Researcher: The target is a bacterial DUF4280 domain-containing protein, possibly one domain of a longer chain.
Target sequence: MPQKITEKAVLQCDKGTIETQLTVTSQNFFYIENKAIATERDKEPNINIQPLGLCKLKPFSGGYRPCMPAPLLWKQTAEKDELNGHKILLDTSFCPCATGGTIKVVDKGHKESHELE
Starting binder, a nanobody: QVQLVESGGGLVQAGGSLRLSCAASGYIDDILSVGWFRQAPGKEREGVAAMRFINGELLYADSVKGRFTISRDKGKNTVYLQMDSLKPEDTATYYCAALAKGRSGVVRIHWGQGTQVTVSS

Co-folded model of the target and the binder:
């Protein structure tokens, strides 16, 4: 079952070289483990989504140019759940980048409900 | 499943007061937060106030700070929103919402049915 993601969720682009953490700015009322729940509005470059290293779609001189995130719209968001009029992001959500990559969630930013041993 | 029932809405003149109640029932062992949200006709639903249950932290929208107070009845799963110095722009349907963790560990948001607050000039 897809789970809601929060601040510090780990993001990965299939054309990037490093992971980055999501920053949430879209709402400040509901938290999981002291981290704000993310919504589809959390897609602003260099605010919510930091560069993911280098971009493999931008080759130059034996390497790649830096990632300049260009997030479009988050997809596969929650069907019913929303906060402040915006749909909630899930660990199955993804965000296409205008350069051509796809940004995916690889960690939801919080642990499961209990620390089961 | 958590069930939420709001009450206390009504018609009040500007400058007046109302107290909303949100009673939670059902499987409630893992309620993390309760909040109040409102939606005026033609507008998106917006947050008003919330209380985090683990530490008692209170959160308010700037538009209601100093006028609205969220509180909890200790020993009961009832959360209140005291609304003082009401203005016509506070007119909206007010919804109680609970952020709760189910037995599978999935965190869900549960919504009440809403209660109407109308503030006349």
């Amino acid at each position: 079952m897809p789970q809601k993601i929060t601040e510090k969720a780990v993001l990965q682009c299939d054309k990037g070289t490093i992971e980055t953490q999501l920053t949430v700015t879209s709402q400040n009322f509901f938290y999981i483990e002291n981290k704000a729940i993310a919504t589809e509005r959390d897609k602003e470059p260099n605010i919510n989504i930091q560069p993911l290293g280098l971009c493999k779609l931008k080759p130059f001189s034996g390497g790649y140019r830096p990632c300049m995130p260009a997030p479009l719209l988050w997809k596969q968001t929650a069907e019913k759940d929303e906060l402040n009029g915006h749909k909630i992001l899930l660990d199955t959500s993804f965000c296409p980048c205008a350069t051509g990559g796809t940004i995916k969630v690889v960690d939801k930013g919080h642990k499961e409900s209990h620390e089961l041993e | 499943q958590v069930q939420l029932v709001e009450s206390g809405g009504g018609l009040v003149q500007a400058g007046g007061s109302l107290r909303l109640s949100c009673a939670a029932s059902g499987y409630i062992d893992d309620i993390l937060s309760v909040g109040w949200f409102r939606q005026a006709p033609g507008k998106e639903r917006e947050g008003v106030a919330a209380m985090r249950f683990i530490n008692g932290e209170l959160l308010y929208a700037d538009s209601v700070k100093g006028r609205f107070t969220i509180s909890r009845d200790k020993g009961k799963n009832t959360v209140y929103l005291q609304m003082d110095s009401l203005k016509p722009e506070d007119t909206a349907t007010y919804y109680c919402a609970a952020l709760a963790k189910g037995r599978s560990g999935v965190v869900r948001i549960h919504w009440g049915q809403g209660t109407q607050v109308t503030v006349s000039s």
Where does the binder sit?

Modeller: On loops of the target: M1 to K4, N28 to I37, K80 to I88, and E112 to H114 near the far end. Residues are counted straight along each chain, not by an antibody scheme. In the starting pose, the binder's S33, F37, A97, L99 and I109 all pack against the target's F30, while A50 and L59 rest on its F29. R52 packs on Y31 and hydrogen-bonds to N34. V106 meets M1, V107 meets K4 and I32, and K101 reaches the backbone of S113. Every structure and every binding effect discussed here is a model's prediction; none was measured at the bench.

Researcher: Round one is L99->P, in CDR3. Is the mutant a worse binder than the working design?

Modeller: Yes, it is predicted to bind much worse, so the working design stays as it is. L99 packs on the target's F30 and I37. With P99 the model settles on no trustworthy pose, so no new contacts can be read. Proline is rigid and probably disturbs the loop's shape.

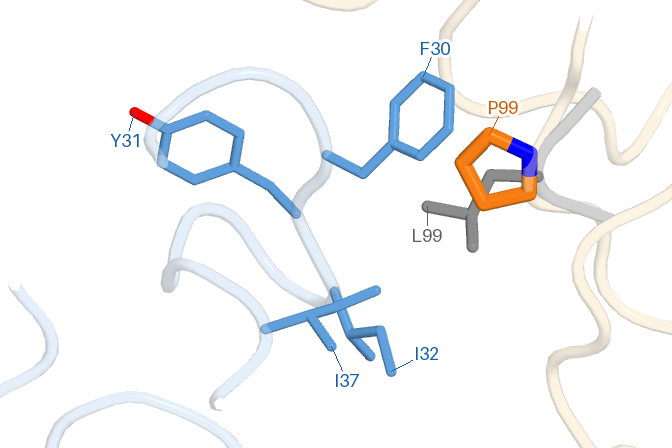
L99->P in close-up, with the old side chain gray, the new one orange, and the target's F30, Y31, I32 and I37 blue. Here and below, any dashes link polar atoms that lie close in one sampled model; some don't hold up in repeat predictions, and the text doesn't count them.

Researcher: Next, K101->T, also in CDR3. How does it change affinity for the target?

Modeller: It probably leaves it unchanged, and the working design is kept. K101 hydrogen-bonds to the backbone of the target's S113; the shorter, uncharged T101 only grazes E112. That hydrogen bond is apparently worth little in the prediction.

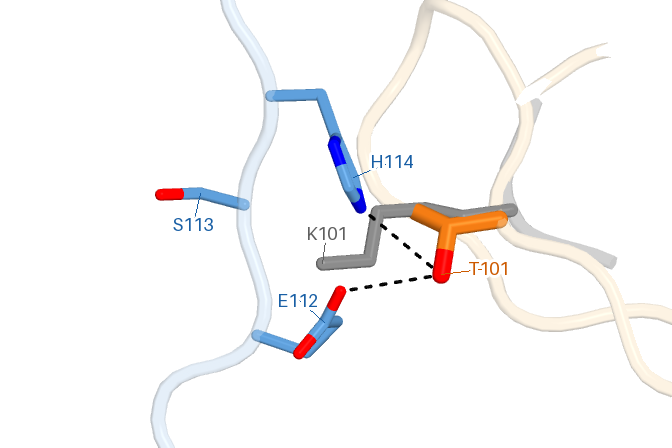
K101->T beside the target's E112, S113 and H114.

Researcher: R52->N, in CDR2. Should it be considered a gain-of-binding variant?

Modeller: No, predicted binding is neutral, and R52 stays. The arginine packs on the target's Y31 and hydrogen-bonds to N34, while the shorter N52 holds no lasting contact. The contacts alone would suggest a loss, so they don't explain this result.

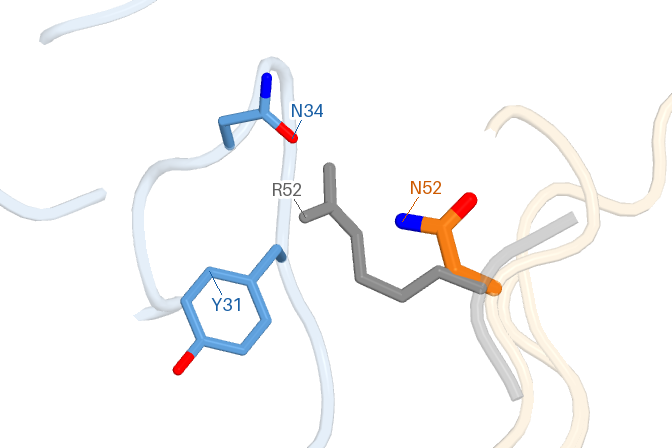
R52->N beside the target's Y31 and N34.

Researcher: A pair of CDR3 mutations: V106->D + V107->I. Do they make the association less stable?

Modeller: No, it is predicted to become more stable, and both mutations enter the working design. V106 packed on the target's M1; D106 has no steady partner. I107 keeps V107's backbone hydrogen bond to K4 but now packs on E112 instead of I32. Nearby, I109 gains a backbone hydrogen bond to D81. Isoleucine's extra bulk may help, but the pair can't be split from this round alone.

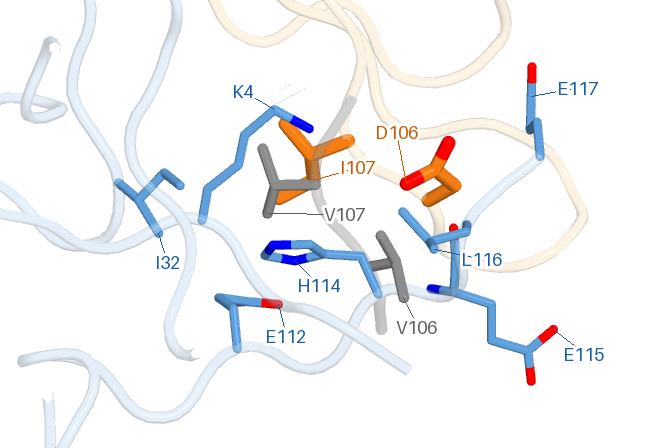
V106->D + V107->I near the target's K4, I32, E112 and H114 to E117.

Researcher: Now G102->D + D106->V, which puts the original valine back at 106. Is this a worse binder than the working design?

Modeller: No, it is predicted to bind about the same, so G102 and D106 stay. Neither position has a steady target contact before or after. This hints that D106 was not the main source of the last gain, though a change at 102 could be masking an effect.

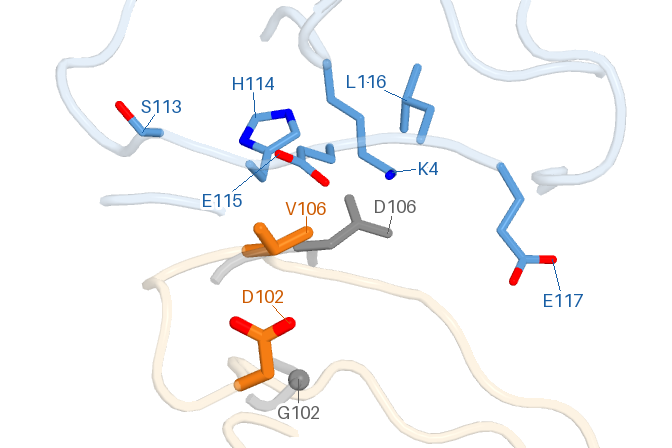
G102->D + D106->V near the target's K4 and S113 to E117.

Researcher: S33->L + A98->F, one mutation in CDR1 and one in CDR3. How do they change affinity?

Modeller: They probably lower it, by a wide margin, and are dropped. S33 packs on the target's F30, and A98 touches it lightly. With both replaced, the model finds no pose it trusts. Two small residues became large, greasy ones, which may crowd the surface around F30. Which one does the harm is unknown.

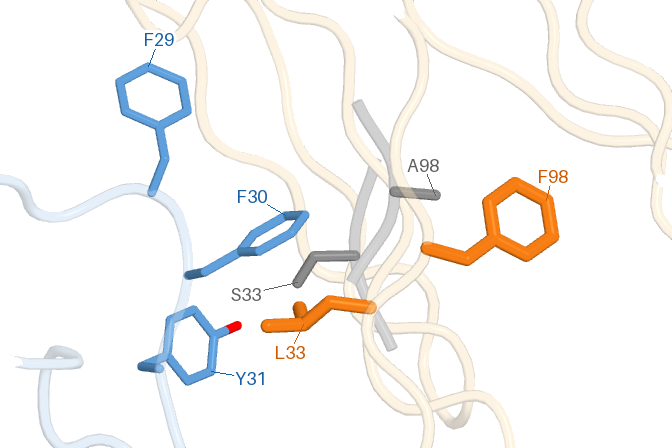
S33->L + A98->F near the target's F29, F30 and Y31.

Researcher: L32->F, in CDR1. Is it a gain-of-binding variant?

Modeller: Yes, it is predicted to gain binding, and F32 joins the working design. L32 had no steady target contact; F32 packs on the target's E112. In the same pose S33 hydrogen-bonds to the backbone of Y31, and L99 also packs on I32. One cost is visible: the binder's D30 now lies close to E112, and both are negative. The larger aromatic ring probably fills space that leucine left open.

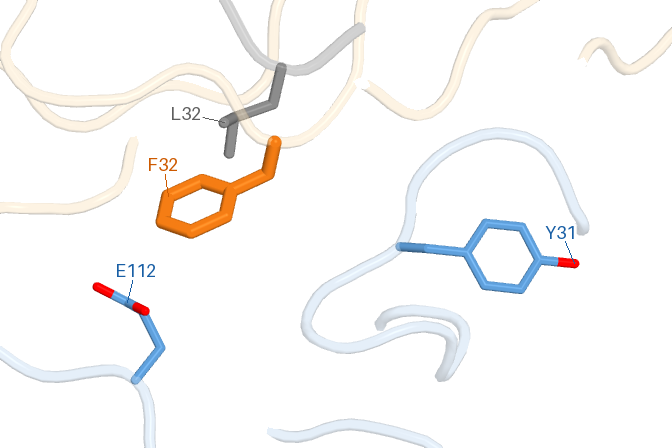
L32->F beside the target's Y31 and E112.

Researcher: R108->P, in CDR3. Does it make the association less stable?

Modeller: Yes, far less stable by prediction, so R108 stays. It packs on the target's D81 and forms a salt bridge with it. P108 can't carry that positive charge, and the model reaches no reliable pose. Loss of charge and added rigidity could both contribute.

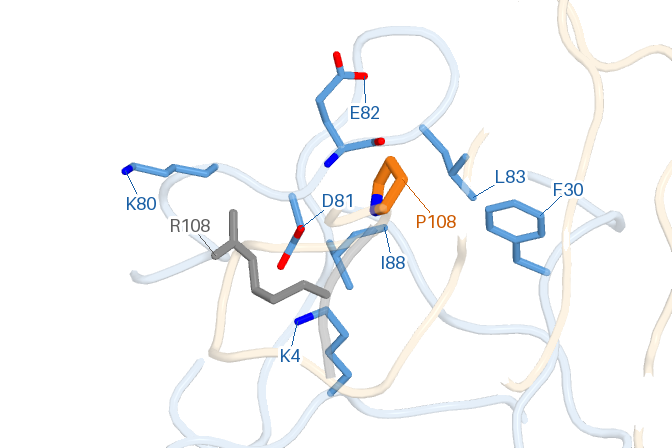
R108->P, laid onto the earlier design's pose, near the target's K4, F30, K80 to L83 and I88.

Researcher: Two neighbours in CDR1: F32->I + S33->Q. Is the result a worse binder than the working design?

Modeller: Yes, it is predicted to bind much worse, and neither is kept. I32 gives up F32's packing on the target's E112 for a faint touch on Y31. Q33 still packs on F30 and hydrogen-bonds to the backbones of both F29 and Y31, one more than S33 managed. Elsewhere, K101 loses its hydrogen bond to S113 and L99 its packing on I32. Losing the aromatic ring may matter, but the two mutations aren't separated.

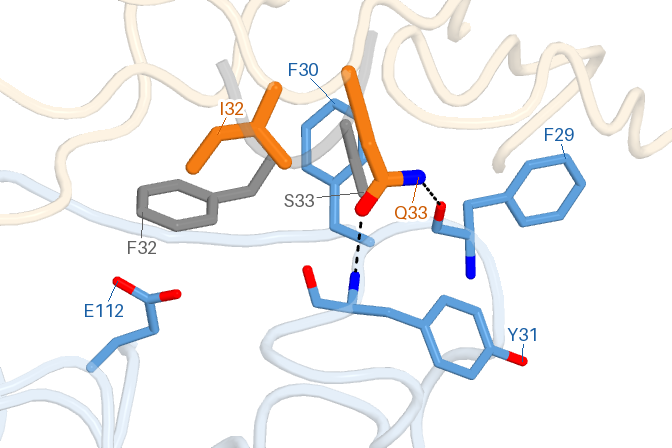
F32->I + S33->Q near the target's F29, F30, Y31 and E112.

Researcher: E57->R, in CDR2. How does it change affinity?

Modeller: It probably raises it, so R57 is carried forward. Neither E57 nor R57 has a steady target contact. The only listed shift is in the binder's L59, which trades packing on the target's Y31 for N28. The mutation swaps a negative charge for a positive one, but the contacts don't show why that helps.

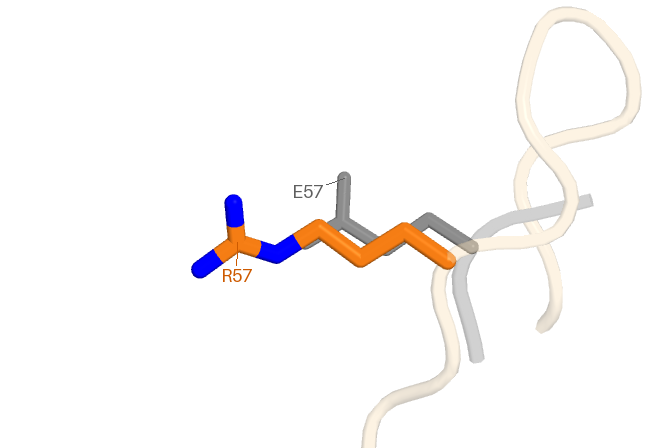
E57->R, with no target residue close enough to be drawn.

Researcher: Back to 99, this time L99->F. Should it be considered a gain-of-binding variant?

Modeller: No, it is predicted to lose binding heavily, and L99 remains. F99 keeps the leucine's packing on the target's F30, I32 and I37, and adds K4 and Y31. S33, however, loses its hydrogen bond to the backbone of Y31. More contacts, yet a worse prediction: the bulkier ring may fit only by pushing its surroundings out of place.

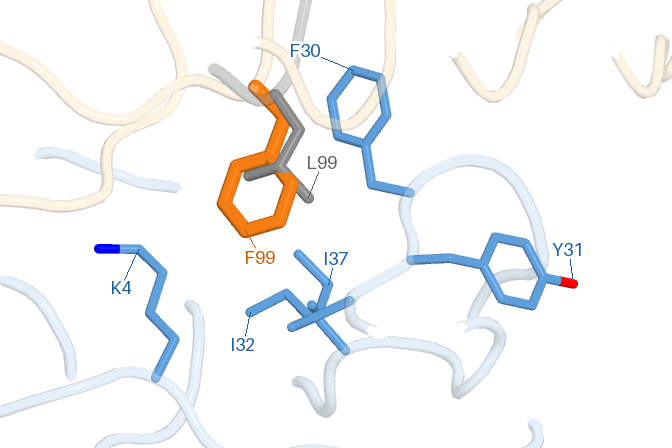
L99->F near the target's K4, F30, Y31, I32 and I37.

Researcher: R52->F + D106->N, spanning CDR2 and CDR3. Do they make the association less stable?

Modeller: Yes, much less stable by prediction; both are dropped. In the working design R52 packs on the target's Y31 and hydrogen-bonds to Y31 and N34. F52 keeps only the packing. D106 and N106 both pack on M1, but the negative charge is gone. The lost polar contacts at 52 are a poor explanation, since R52->N lost them without a predicted penalty. The cause stays open.

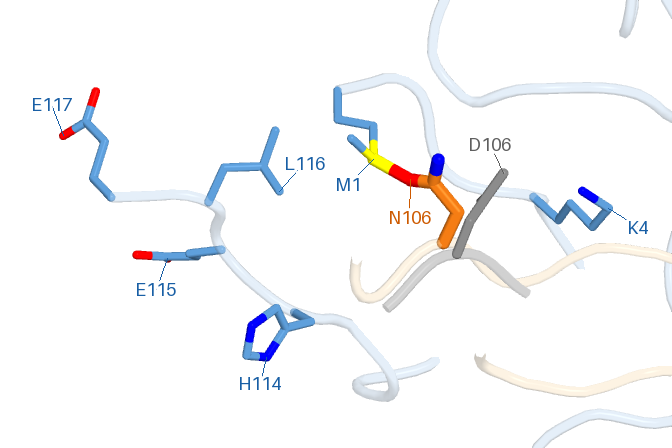
D106->N, from the R52->F + D106->N pair, near the target's M1, K4 and H114 to E117.

Researcher: G35->I + G105->N, in CDR1 and CDR3. Is this a worse binder than the working design?

Modeller: Yes, it is predicted to bind much worse, and both glycines stay. G35 barely meets the target's F30, whereas I35 packs on F29 and F30. G105 brushes S113 to E115, whereas N105 packs on H114. Meanwhile N55 loses its hydrogen bond to N34, and L99 its packing on I37. Adding side chains where there were none may shift the whole fit, though the blame can't be divided.

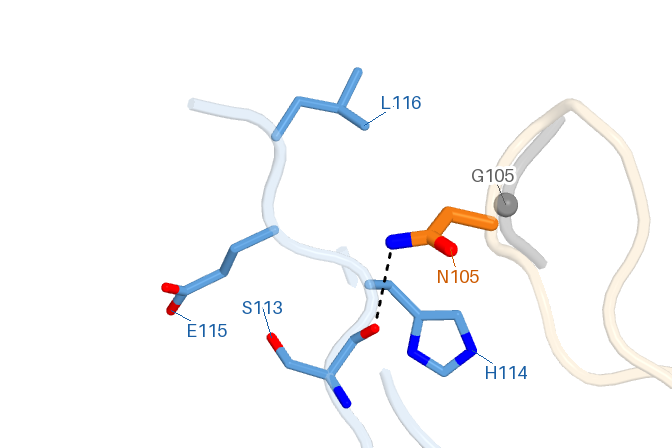
G105->N, from the G35->I + G105->N pair, near the target's S113 to L116.

Researcher: V34->Y, in CDR1. How does it change affinity?

Modeller: It probably lowers it, and by a lot, so V34 stays. Both V34 and Y34 only skim the target's F30. The losses lie elsewhere: F37 lets go of F29, R108 stops packing on D81, and W111 leaves L83. The much larger tyrosine probably disturbs the binder's own packing.

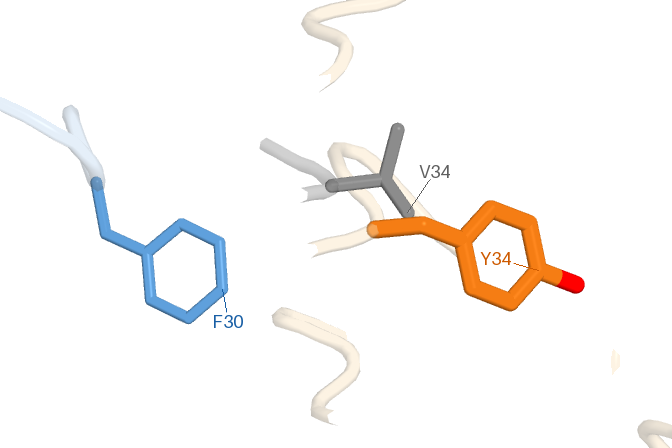
V34->Y beside the target's F30.

Researcher: S104->T, in CDR3. Is it a gain-of-binding variant?

Modeller: No, predicted binding is neutral, and S104 is kept. The serine grazes the target's E115 and E117; the threonine grazes H114. They are similar small, polar residues at the edge of the contact, so little change is unsurprising.

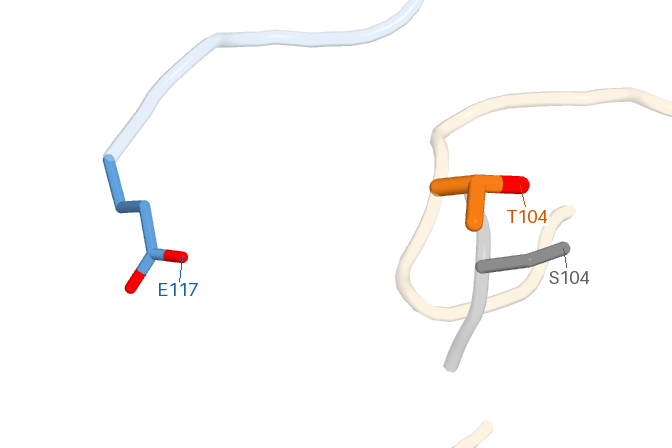
S104->T beside the target's E117.

Researcher: Position 52 again: R52->L. Does it make the association less stable?

Modeller: No, predicted stability is about the same, and the arginine stays. L52 packs on the target's Y31 and N34 but loses the hydrogen bonds to both. Around it, L59 moves from N28 to Y31, F37 leaves F29, and N55 releases N34. Greasy packing may make up for the lost polar contacts.

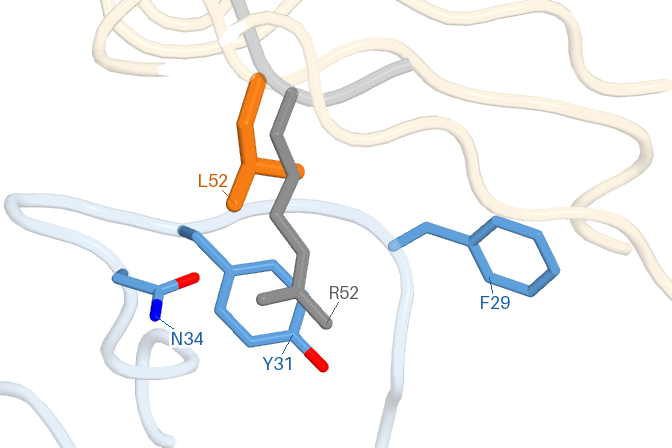
R52->L near the target's F29, Y31 and N34.

Researcher: And R52->K? Is it a worse binder than the working design?

Modeller: No, it is predicted to bind better, and K52 is adopted. K52 still packs on the target's Y31 and hydrogen-bonds to N34, though no longer to Y31. L59, F37 and N55 shift just as they did with leucine, so those shifts can't explain the gain. Lysine keeps the positive charge that leucine lacks, but arginine had it too; the contacts don't show why lysine does better.

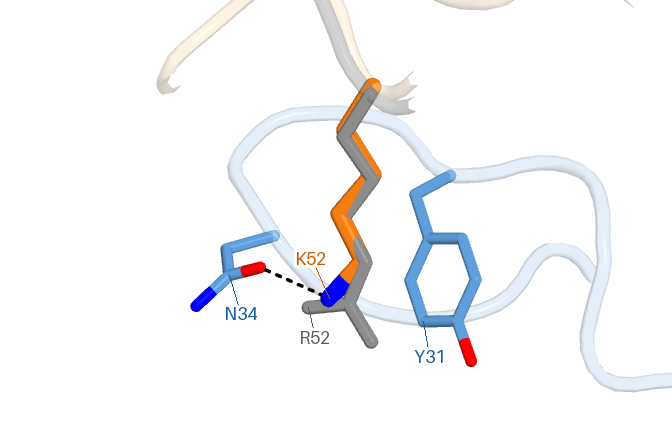
R52->K beside the target's Y31 and N34.

Researcher: Where does that leave the working design?

Modeller: It is the best of the series, predicted to bind far better than the start, and carries L32->F, R52->K, E57->R, V106->D and V107->I.
Final binder: QVQLVESGGGLVQAGGSLRLSCAASGYIDDIFSVGWFRQAPGKEREGVAAMKFINGRLLYADSVKGRFTISRDKGKNTVYLQMDSLKPEDTATYYCAALAKGRSGDIRIHWGQGTQVTVSS

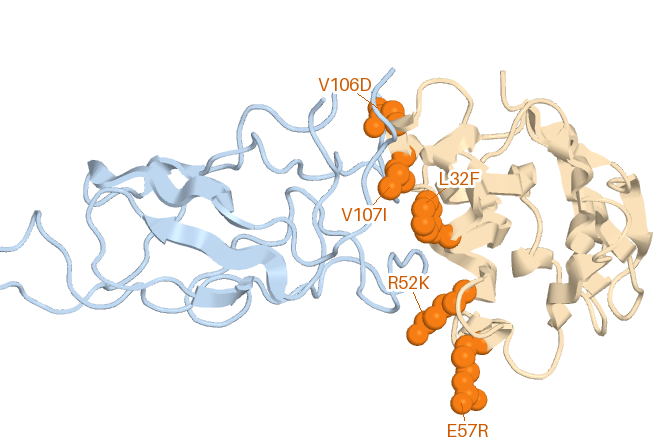
The whole final complex, target pale blue and binder pale orange, with side chains that differ from the start as orange spheres.

Researcher: So what does this target want from a binder?

Modeller: The predictions favor a snug, greasy centre around the target's F30, ringed by well-placed charge. At 99 they favor leucine: proline and phenylalanine both fare far worse. At 32 they favor phenylalanine, packed on E112. At 108 they favor arginine, paired with D81. At 107, isoleucine looks useful beside K4, I32 and E112, though it arrived together with D106, whose own role is unsettled.

Position 52 tolerates asparagine and leucine, but lysine is predicted best. R57 helps for reasons the contacts don't reveal, while 101 and 104 accept small changes.

What to avoid is bulk in tight places. V34->Y is the clearest case. Larger residues at 33, 35, 98 and 105 also came with heavy predicted losses, but always in pairs, so none is proven guilty alone. And a longer contact list is no guarantee: F99 touched more of the target and still ranked far lower.